Interviewer: This site mixes greasy side chains with charged ones, mostly on helices, so a binder must cover the former without stranding the latter away from water. The target is a cyclin N-terminal domain-containing protein from Basidiobolus meristosporus CBS 931.73.

Its sequence is: MRLWYGVEHQRGHMLEVFCDRVLAWCETSPSIIYLAFKYLQRLKQYCPSLSGSAGSEIRILSIALLIAHKYLEDRPFNSRTWSVITGLPAKEIEVMEREFLACIRYQVHVSSGEYHKWKQLIDFHNDQYLQMIPWQYNS

The starting antibody Fv is: VH: EVQLQQSGAELVRPGASVKLSCKASGYPFYIHDMHWVKQTPVHGLEWIGAIDPLDGKTVYNQKFKGKATLTADISSTTAYMELRSLTSEDSAVYFCISKGMISQTDYWGQGTTLTVSS VL: DIVMTQSPSSLAVSAGEKVTLSCKSSQSLLNSIDGFNYLAWYQQKPGLSPTLLIYWAKYRHSGVPDRFTGSGSGTDFTLTITSVQAEDLAVYYCKQDYDGITFGGGTKLEIK

Co-folded model of the target and the binder:
Amino acid sequence: MRLWYGVEHQRGHMLEVFCDRVLAWCETSPSIIYLAFKYLQRLKQYCPSLSGSAGSEIRILSIALLIAHKYLEDRPFNSRTWSVITGLPAKEIEVMEREFLACIRYQVHVSSGEYHKWKQLIDFHNDQYLQMIPWQYNS
Amino acid sequence: EVQLQQSGAELVRPGASVKLSCKASGYPFYIHDMHWVKQTPVHGLEWIGAIDPLDGKTVYNQKFKGKATLTADISSTTAYMELRSLTSEDSAVYFCISKGMISQTDYWGQGTTLTVSS
Amino acid sequence: DIVMTQSPSSLAVSAGEKVTLSCKSSQSLLNSIDGFNYLAWYQQKPGLSPTLLIYWAKYRHSGVPDRFTGSGSGTDFTLTITSVQAEDLAVYYCKQDYDGITFGGGTKLEIK
């Protein structure tokens, strides 16, 4: 019990706040999740060394969600709000956004047809893509 | 491949100023902060400060405020550090370091040896 | 400022031996929000620039041999080399970037 709690502490407050936000979007705004995973696919395609960086999984997913949120929302969260959600300083978030965007060659547009083909692919393989967090472990 | 090519060794007199350069290649210059570090036998490695090349904003170690001035030029992909009012205590090897935030990888220049001698 | 203290200041060992290098910080480097310790280990071979070995206390940088292991949390950190090679002759530095950036004084490793 204490060993599991200790491991959970290492994954800490950021995991809890972050997971709560992701779960809320799965229910209320799932297009943010689908689009974020599309950006992760582009990152893996164009910059696999960055995509596979050990320990960076939450950082990578957080930025993909940030970019998807900016693309889809009329009033996207600012860097300060993302700082609360991720627990990272706003300056680091701004730098990570630039790094991610450069790696996907600023290809943030996803056409309606491309989006629906992507969504169909994810829905066909069922909820694993909708629930996927890169480091997710069984509890 | 990320490369940081620093300017050559400098021999300068006390009281002068010197401007060291760090030419970056192999990545979009504006996506990483540029850091500078001083190395001496007495004090080891000391962080001087950092600059965001995109907007020119800087952060300095308090010890080096007034001594060091960091600048960057996006068009030449070159970062600069100016050291003023040089004394023998400024004799050191100076490194530039490119650091991104998604991965914790950093890239070090080869170092520039500065000798301040009367 | 967060003070970083390394020990020993130097040591000499025979090839194949296990060595353990200590790094202690004056404040916790554990960010309770993201769960990482903001501690890195660097190797500086004679005449060369430092190179990253370990980030976030325990993650090996790409290309670093698995004989290098980082461990510890909070204020106490360890770099372990399980079978020292002749090429490991270097000064080893720890660095914190939790609040500002400070380096330890280094540990000089010599191979006999």

Designer: Every structure and binding effect we discuss is computed rather than measured. Numbering is sequential along each chain. Binder residues are marked VH or VL, and unmarked ones are the target's.

Interviewer: The first variant changes VH aspartate 52 to isoleucine, VL serine 32 to aspartate and VL tyrosine 38 to arginine. Originally the aspartate forms salt bridges with Lys91 and Arg98, the serine has no stable contact, and the tyrosine hydrogen-bonds to Arg59. Is this a weaker or stronger partner?

Designer: Far weaker, the prediction says, with no reliable bound arrangement. Lost salt bridges and a positive charge near Arg59 are plausible causes, but cannot be separated.

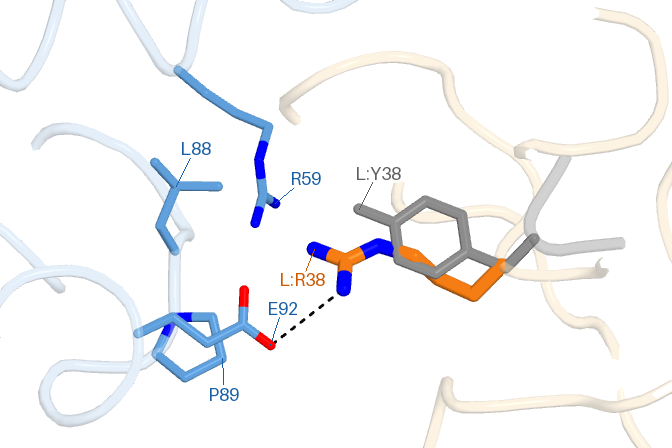
VL tyrosine 38 to arginine beside Arg59 and Glu92, with the old side chain gray, the new one orange and target residues blue. The close-ups each come from a single predicted structure, whose polar contacts are dashed; the discussion ignores those that don't recur across predictions.

Interviewer: VH Ile102 sits against Leu50, Ile60, Met96, Glu99 and Phe100, its backbone hydrogen-bonding to Ser56 and Glu99. Does VH isoleucine 102 to tyrosine give a stronger partner?

Designer: No, a much weaker one is predicted, with no convincing placement. This largely hydrophobic pocket probably cannot accommodate a bigger ring with a polar tip.

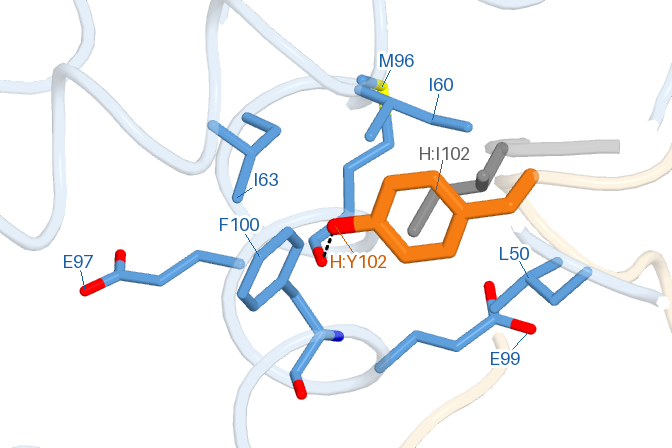
VH isoleucine 102 to tyrosine among Leu50, Ile60, Met96 and Phe100.

Interviewer: Next come VH methionine 101 to lysine, VL phenylalanine 36 to tyrosine and VL isoleucine 101 to proline. The methionine touches Glu92, Val95 and Met96, with backbone bonds to Arg59 and Glu99. The phenylalanine meets Gly55, and the isoleucine nothing consistently. Tighter or looser?

Designer: Much looser, as modelled, and its position is uncertain. Burying lysine's charge may be costly, though the other changes could contribute.

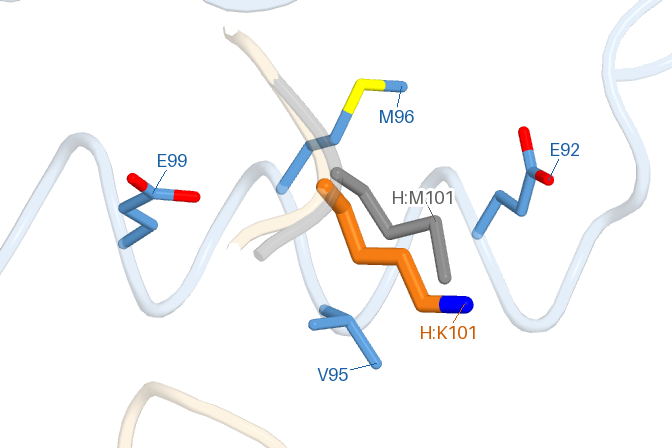
VH methionine 101 to lysine near Glu92, Val95 and Met96.

Interviewer: VL Ile33 touches Met14 and Gly87, while VL Asp99 has no regular partner. With VL isoleucine 33 to glutamine and VL aspartate 99 to phenylalanine, is affinity lost or gained?

Designer: Predicted affinity rises, and both changes carry forward. The glutamine hydrogen-bonds to Gln10's backbone, the phenylalanine finds no lasting contact, and VH Asp33, VH Asp52 and VH Val59 now meet Trp4. These added contacts may help, but neither change earns sole credit.

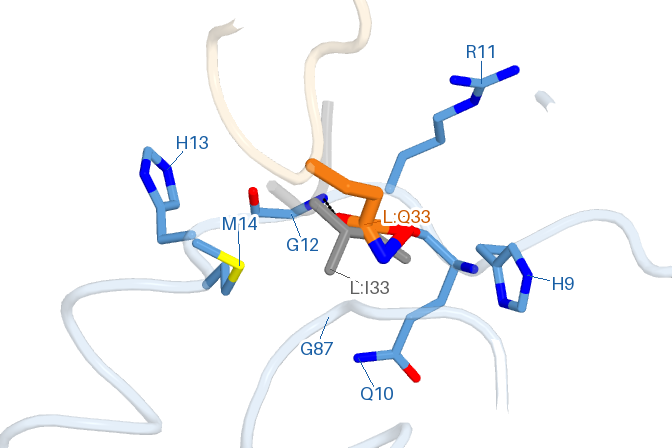
VL isoleucine 33 to glutamine near Gln10, Met14 and Gly87.

Interviewer: VH Gly100 grazes Glu99, and VL Tyr98 grazes Arg2. Do VH glycine 100 to proline and VL tyrosine 98 to glycine help or harm?

Designer: They harm predicted binding greatly, leaving no dependable pose. Such faint contacts explain little, so altered loop shapes may be responsible.

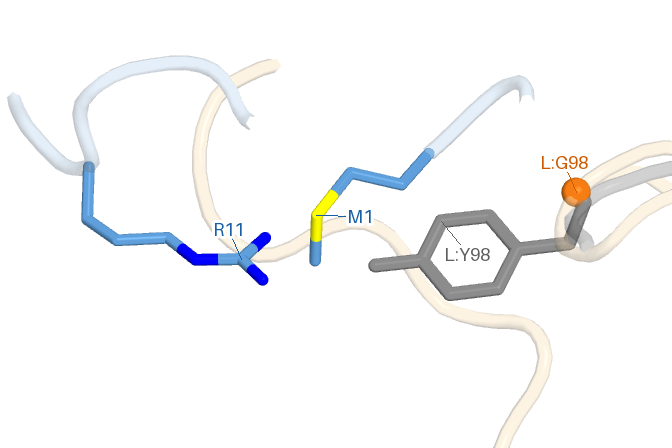
VL tyrosine 98 to glycine, overlaid on the earlier pose near Met1 and Arg11.

Interviewer: VH Ser103 brushes Leu50, Ser53, Ser56 and Glu99, and VL Gln33 bonds to Gln10. Do VH serine 103 to leucine and VL glutamine 33 to methionine make a weaker or stronger partner?

Designer: Weaker, by prediction. The leucine rests on Leu50 and the methionine on Gly87. The binder shifts, gaining bonds to Glu99 and Lys91 that apparently fail to offset losses at Gln10 and Trp4.

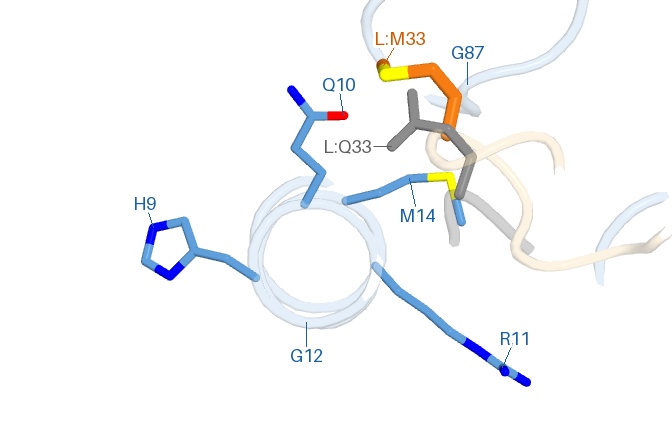
VL glutamine 33 to methionine near Gln10 and Gly87.

Interviewer: VH Leu54 leans on Arg98. Does VH leucine 54 to asparagine, with VL glutamine 33 to glycine at the Gln10 contact, give a stronger partner than the best design so far?

Designer: No, a far weaker one is expected, without a credible pose. Giving up two contacts together may be the reason.

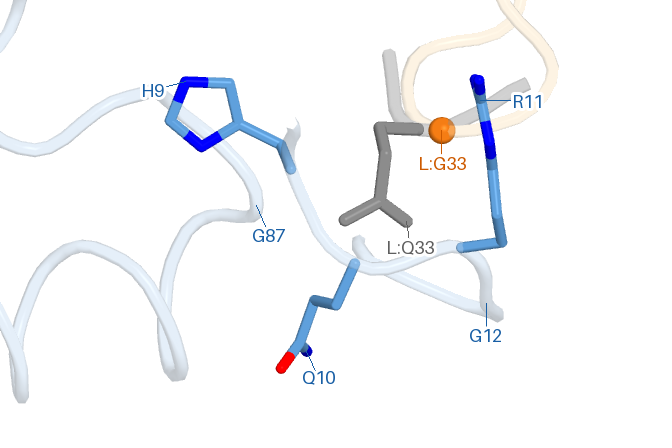
VL glutamine 33 to glycine, overlaid on the earlier pose near Gln10 and Gly87.

Interviewer: VH Met101 now also touches Tyr5. Does VH methionine 101 to lysine, with VL glutamine 33 to isoleucine beside Gln10, bind more tightly or more loosely?

Designer: Far more loosely in the prediction, with no settled placement. Both variants carrying this lysine fare badly, which casts suspicion on it.

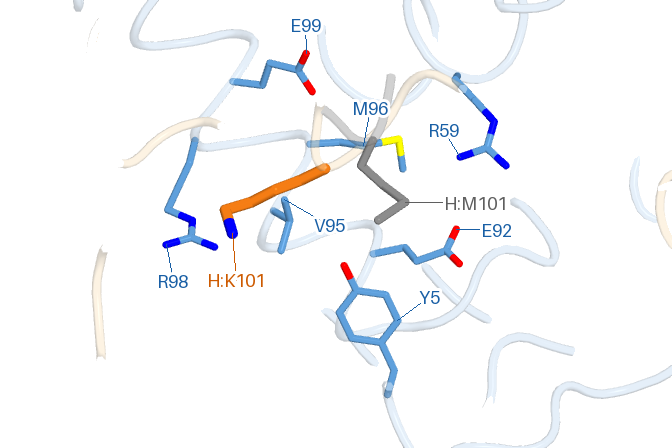
VH methionine 101 to lysine, overlaid on the earlier pose near Tyr5, Val95 and Met96.

Interviewer: VL Phe99 has no firm contact, and VL Gly100 just reaches Leu3. Do VL phenylalanine 99 to glutamate and VL glycine 100 to serine lose or gain affinity?

Designer: Neither, as computed, so they are not kept. The glutamate stays unengaged and the serine only skims Leu3, which probably explains the tolerance.

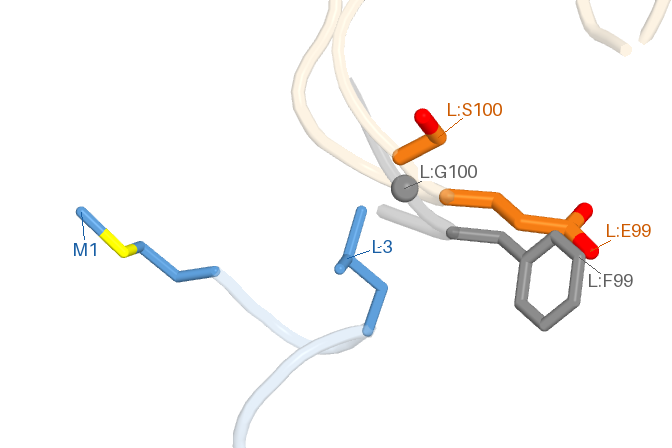
VL phenylalanine 99 to glutamate and VL glycine 100 to serine near Met1 and Leu3.

Interviewer: Take VH leucine 54 to serine, against Arg98, and VL tyrosine 98 to leucine, at the faint Arg2 contact. Do they help or harm?

Designer: They harm modelled binding. The serine hardly reaches Arg98, and the new leucine holds nothing. The binder shifts, losing Trp4 contacts while gaining a bond to Glu99. Both polar replacements of VH Leu54 accompany setbacks, suggesting its packing matters, though neither comes alone.

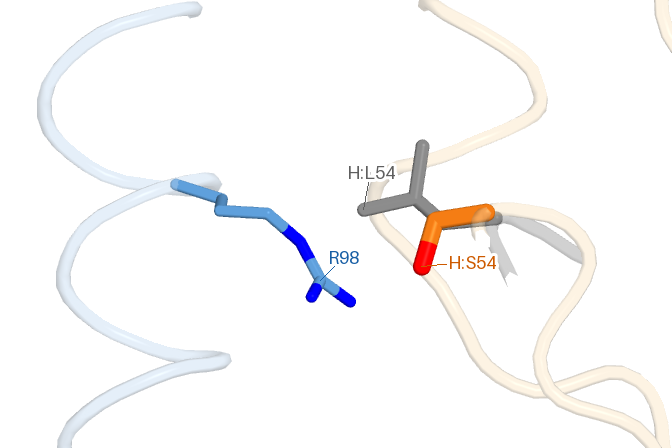
VH leucine 54 to serine beside Arg98.

Interviewer: VH Tyr30 hydrogen-bonds to Tyr106, and VL Gly100 skims Leu3. Are we looking at a weaker or stronger partner with VH tyrosine 30 to lysine and VL glycine 100 to lysine?

Designer: Much weaker, by prediction, with no trustworthy pose. Losing the tyrosine's bond could contribute, as could adding positive charge near an arginine-rich site.

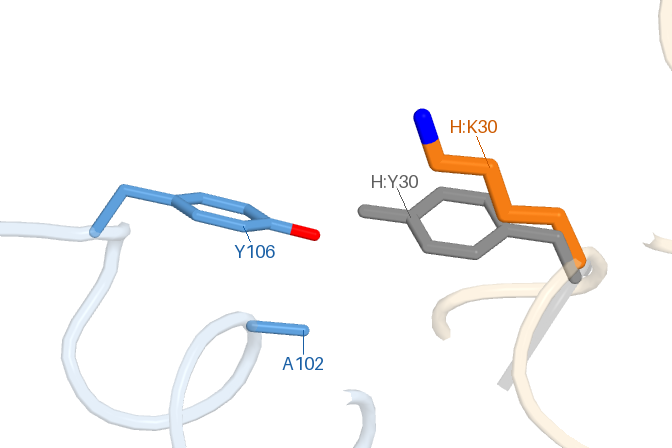
VH tyrosine 30 to lysine, overlaid on the earlier pose near Ala102 and Tyr106.

Interviewer: Does VL glutamine 33 to isoleucine alone, at the Gln10 contact, give a stronger partner?

Designer: No, an equivalent one is predicted, so glutamine stays. The isoleucine meets Gly87, the pose moves and the Trp4 packing disappears, so neither that nor the Gln10 bond seems essential. This also points to VH Lys101 as the culprit in their earlier pairing.

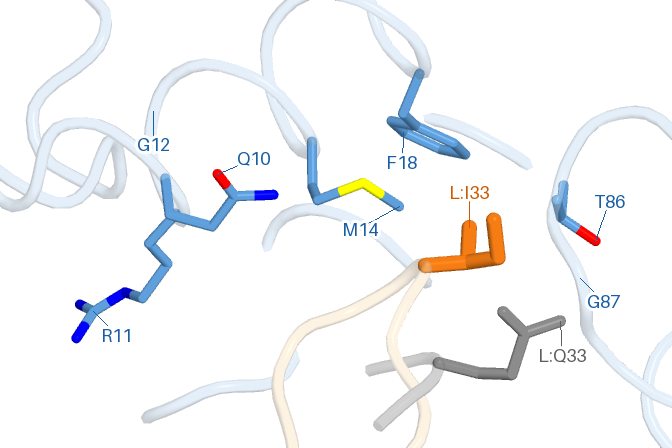
VL glutamine 33 to isoleucine near Gln10, Met14 and Gly87.

Interviewer: VH Asp33 hydrogen-bonds to Trp4, as VL Gln33 does to Gln10. With VH aspartate 33 to lysine and VL glutamine 33 to arginine, is binding tighter or looser?

Designer: Far looser, as computed, and no clear pose emerges. I suspect charge repulsion, since VH position 33 can lie near Lys91.

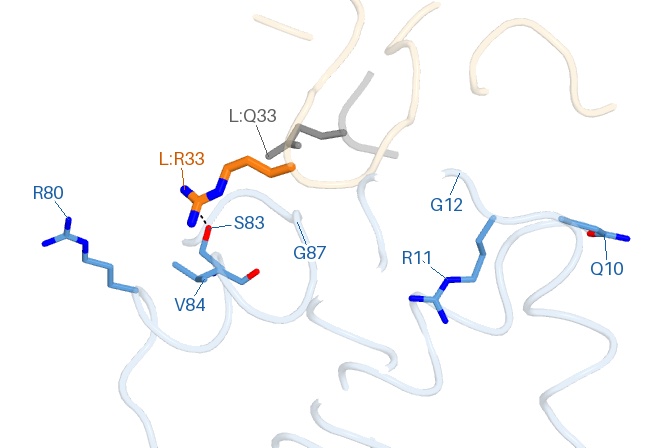
VL glutamine 33 to arginine near Gln10, Arg11 and Arg80.

Interviewer: VH Ile31 contacts Glu99 and Ala102, while VH Gly100 grazes Glu99. Do VH isoleucine 31 to valine and VH glycine 100 to glutamine lose or gain affinity?

Designer: They gain predicted affinity, and both are kept. The valine retains Glu99, and the glutamine only brushes Leu50 and Glu99. Some Trp4 packing goes, but VH His32 now hydrogen-bonds to Glu99. The benefit may be indirect, though that bond also appears in poorer variants.

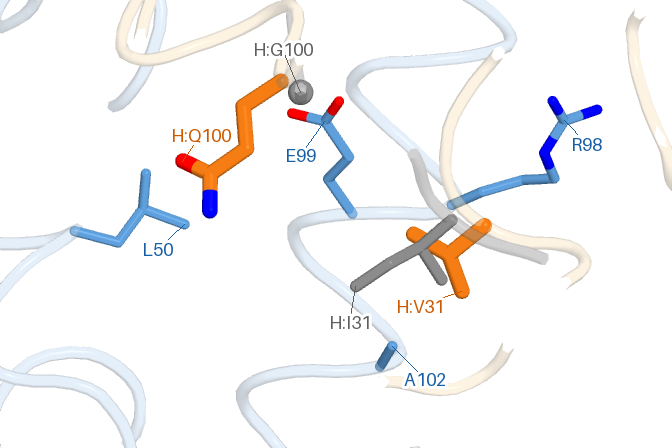
VH isoleucine 31 to valine and VH glycine 100 to glutamine near Leu50, Glu99 and Ala102.

Interviewer: Now VL Gln33 touches Gly87, VL Asp34 forms a salt bridge with Arg59, and VL Trp56 covers Gly55, Ser56 and Arg59. Do VL glutamine 33 to isoleucine, VL aspartate 34 to leucine and VL tryptophan 56 to aspartate help or harm?

Designer: They help, in the prediction, and all three carry forward. The isoleucine meets Arg21 and Thr86, the leucine nestles against Phe18, Ile58, Thr86 and Leu88, and the new aspartate takes over the Arg59 salt bridge. The binder shifts, pairing VH Asp33 with Lys91 and Arg98. Together the changes seem to cover a greasy patch while keeping Arg59 satisfied.

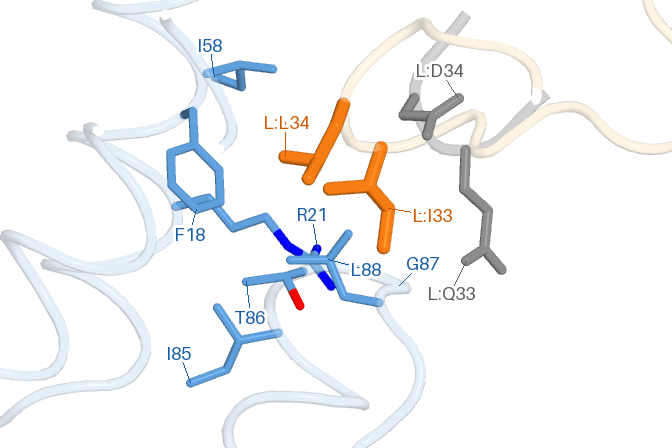
VL glutamine 33 to isoleucine and VL aspartate 34 to leucine near Phe18, Arg21, Ile58 and Leu88.

Interviewer: VH Asp33 now has those two salt bridges. Does VH aspartate 33 to asparagine make a weaker or stronger partner?

Designer: Stronger, as modelled, and it is kept. The asparagine hydrogen-bonds to Arg98, which also gains backbone bonds with VH Tyr30 and VH Val31. Since VH Asp52 already pairs with Lys91 and Arg98, a neutral amide may be cheaper to bury than a second acid.

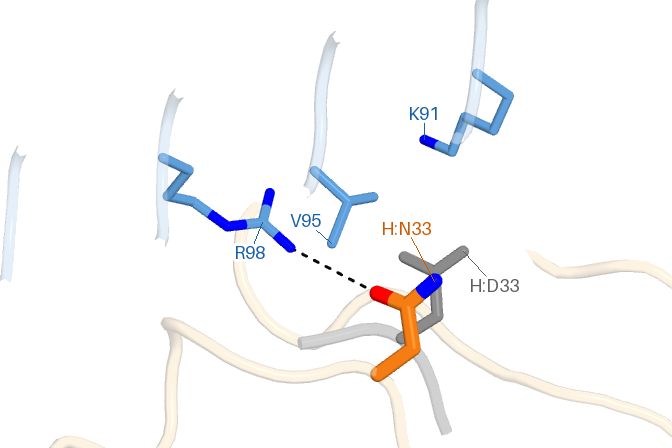
VH aspartate 33 to asparagine near Lys91, Val95 and Arg98.

Interviewer: Besides that bond, VH Val31 touches Glu99 and Ala102. VL Phe36 lies against Arg59 and Leu88, and VL Tyr55 bonds to Ala54's backbone. Do VH valine 31 to tryptophan, VL phenylalanine 36 to tryptophan and VL tyrosine 55 to methionine give a stronger partner?

Designer: No, a far weaker one is predicted. VH Trp31 reaches Ala102 and Cys103, VL Trp36 keeps only Arg59, and the methionine scarcely meets Ala54. Despite gains around VH Met101 and VH Ile102, the Tyr106 bond and VH Asp52's bridge to Lys91 vanish. Added bulk and the missing hydroxyl may both disrupt polar contacts.

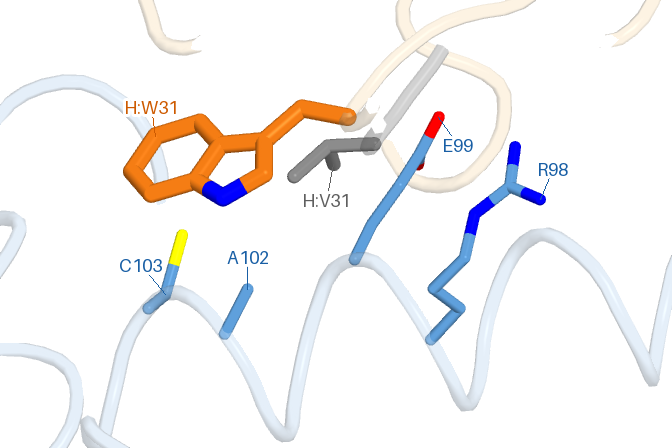
VH valine 31 to tryptophan near Arg98, Ala102 and Cys103.

Interviewer: Which design is best overall?

Designer: The one carrying VH Val31, VH Asn33, VH Gln100, VL Leu34, VL Asp56 and VL Phe99. It is predicted to bind far better than the start, with a confidently modelled interface.

Its sequence is: VH: EVQLQQSGAELVRPGASVKLSCKASGYPFYVHNMHWVKQTPVHGLEWIGAIDPLDGKTVYNQKFKGKATLTADISSTTAYMELRSLTSEDSAVYFCISKQMISQTDYWGQGTTLTVSS VL: DIVMTQSPSSLAVSAGEKVTLSCKSSQSLLNSILGFNYLAWYQQKPGLSPTLLIYDAKYRHSGVPDRFTGSGSGTDFTLTITSVQAEDLAVYYCKQDYFGITFGGGTKLEIK

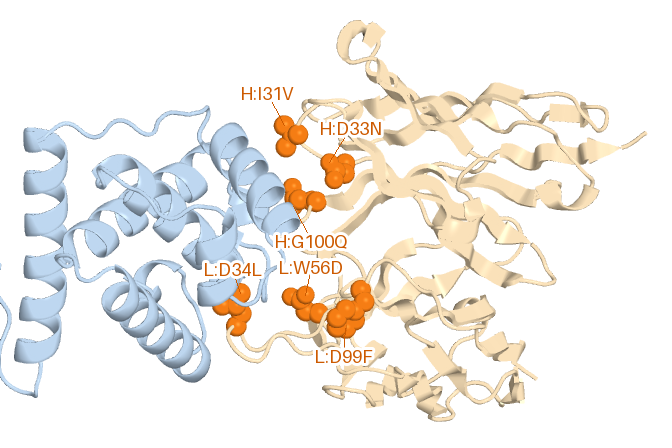
The final complex, with the target pale blue, the binder pale orange and side chains that differ from the start as orange spheres.

Interviewer: What does this target want from a binder?

Designer: The predictions favor hydrophobic anchors: VH Ile102 in the pocket by Leu50 and Phe100, VH Met101 against Met96, and probably VL Leu34 by Phe18 and Leu88. Around them, they favor acids at VH 52 for Lys91 and Arg98 and at VL 56 for Arg59, with a neutral amide at VH 33. VH Tyr30, VH Leu54 and VL Tyr55 look worth keeping, though the evidence for them, as for the acids, comes from combined changes. The predictions argue against tyrosine at VH 102 and lysine at VH 101. Less certainly, they discourage extra bulk at VH 31 and VL 36, and added positive charge facing this site.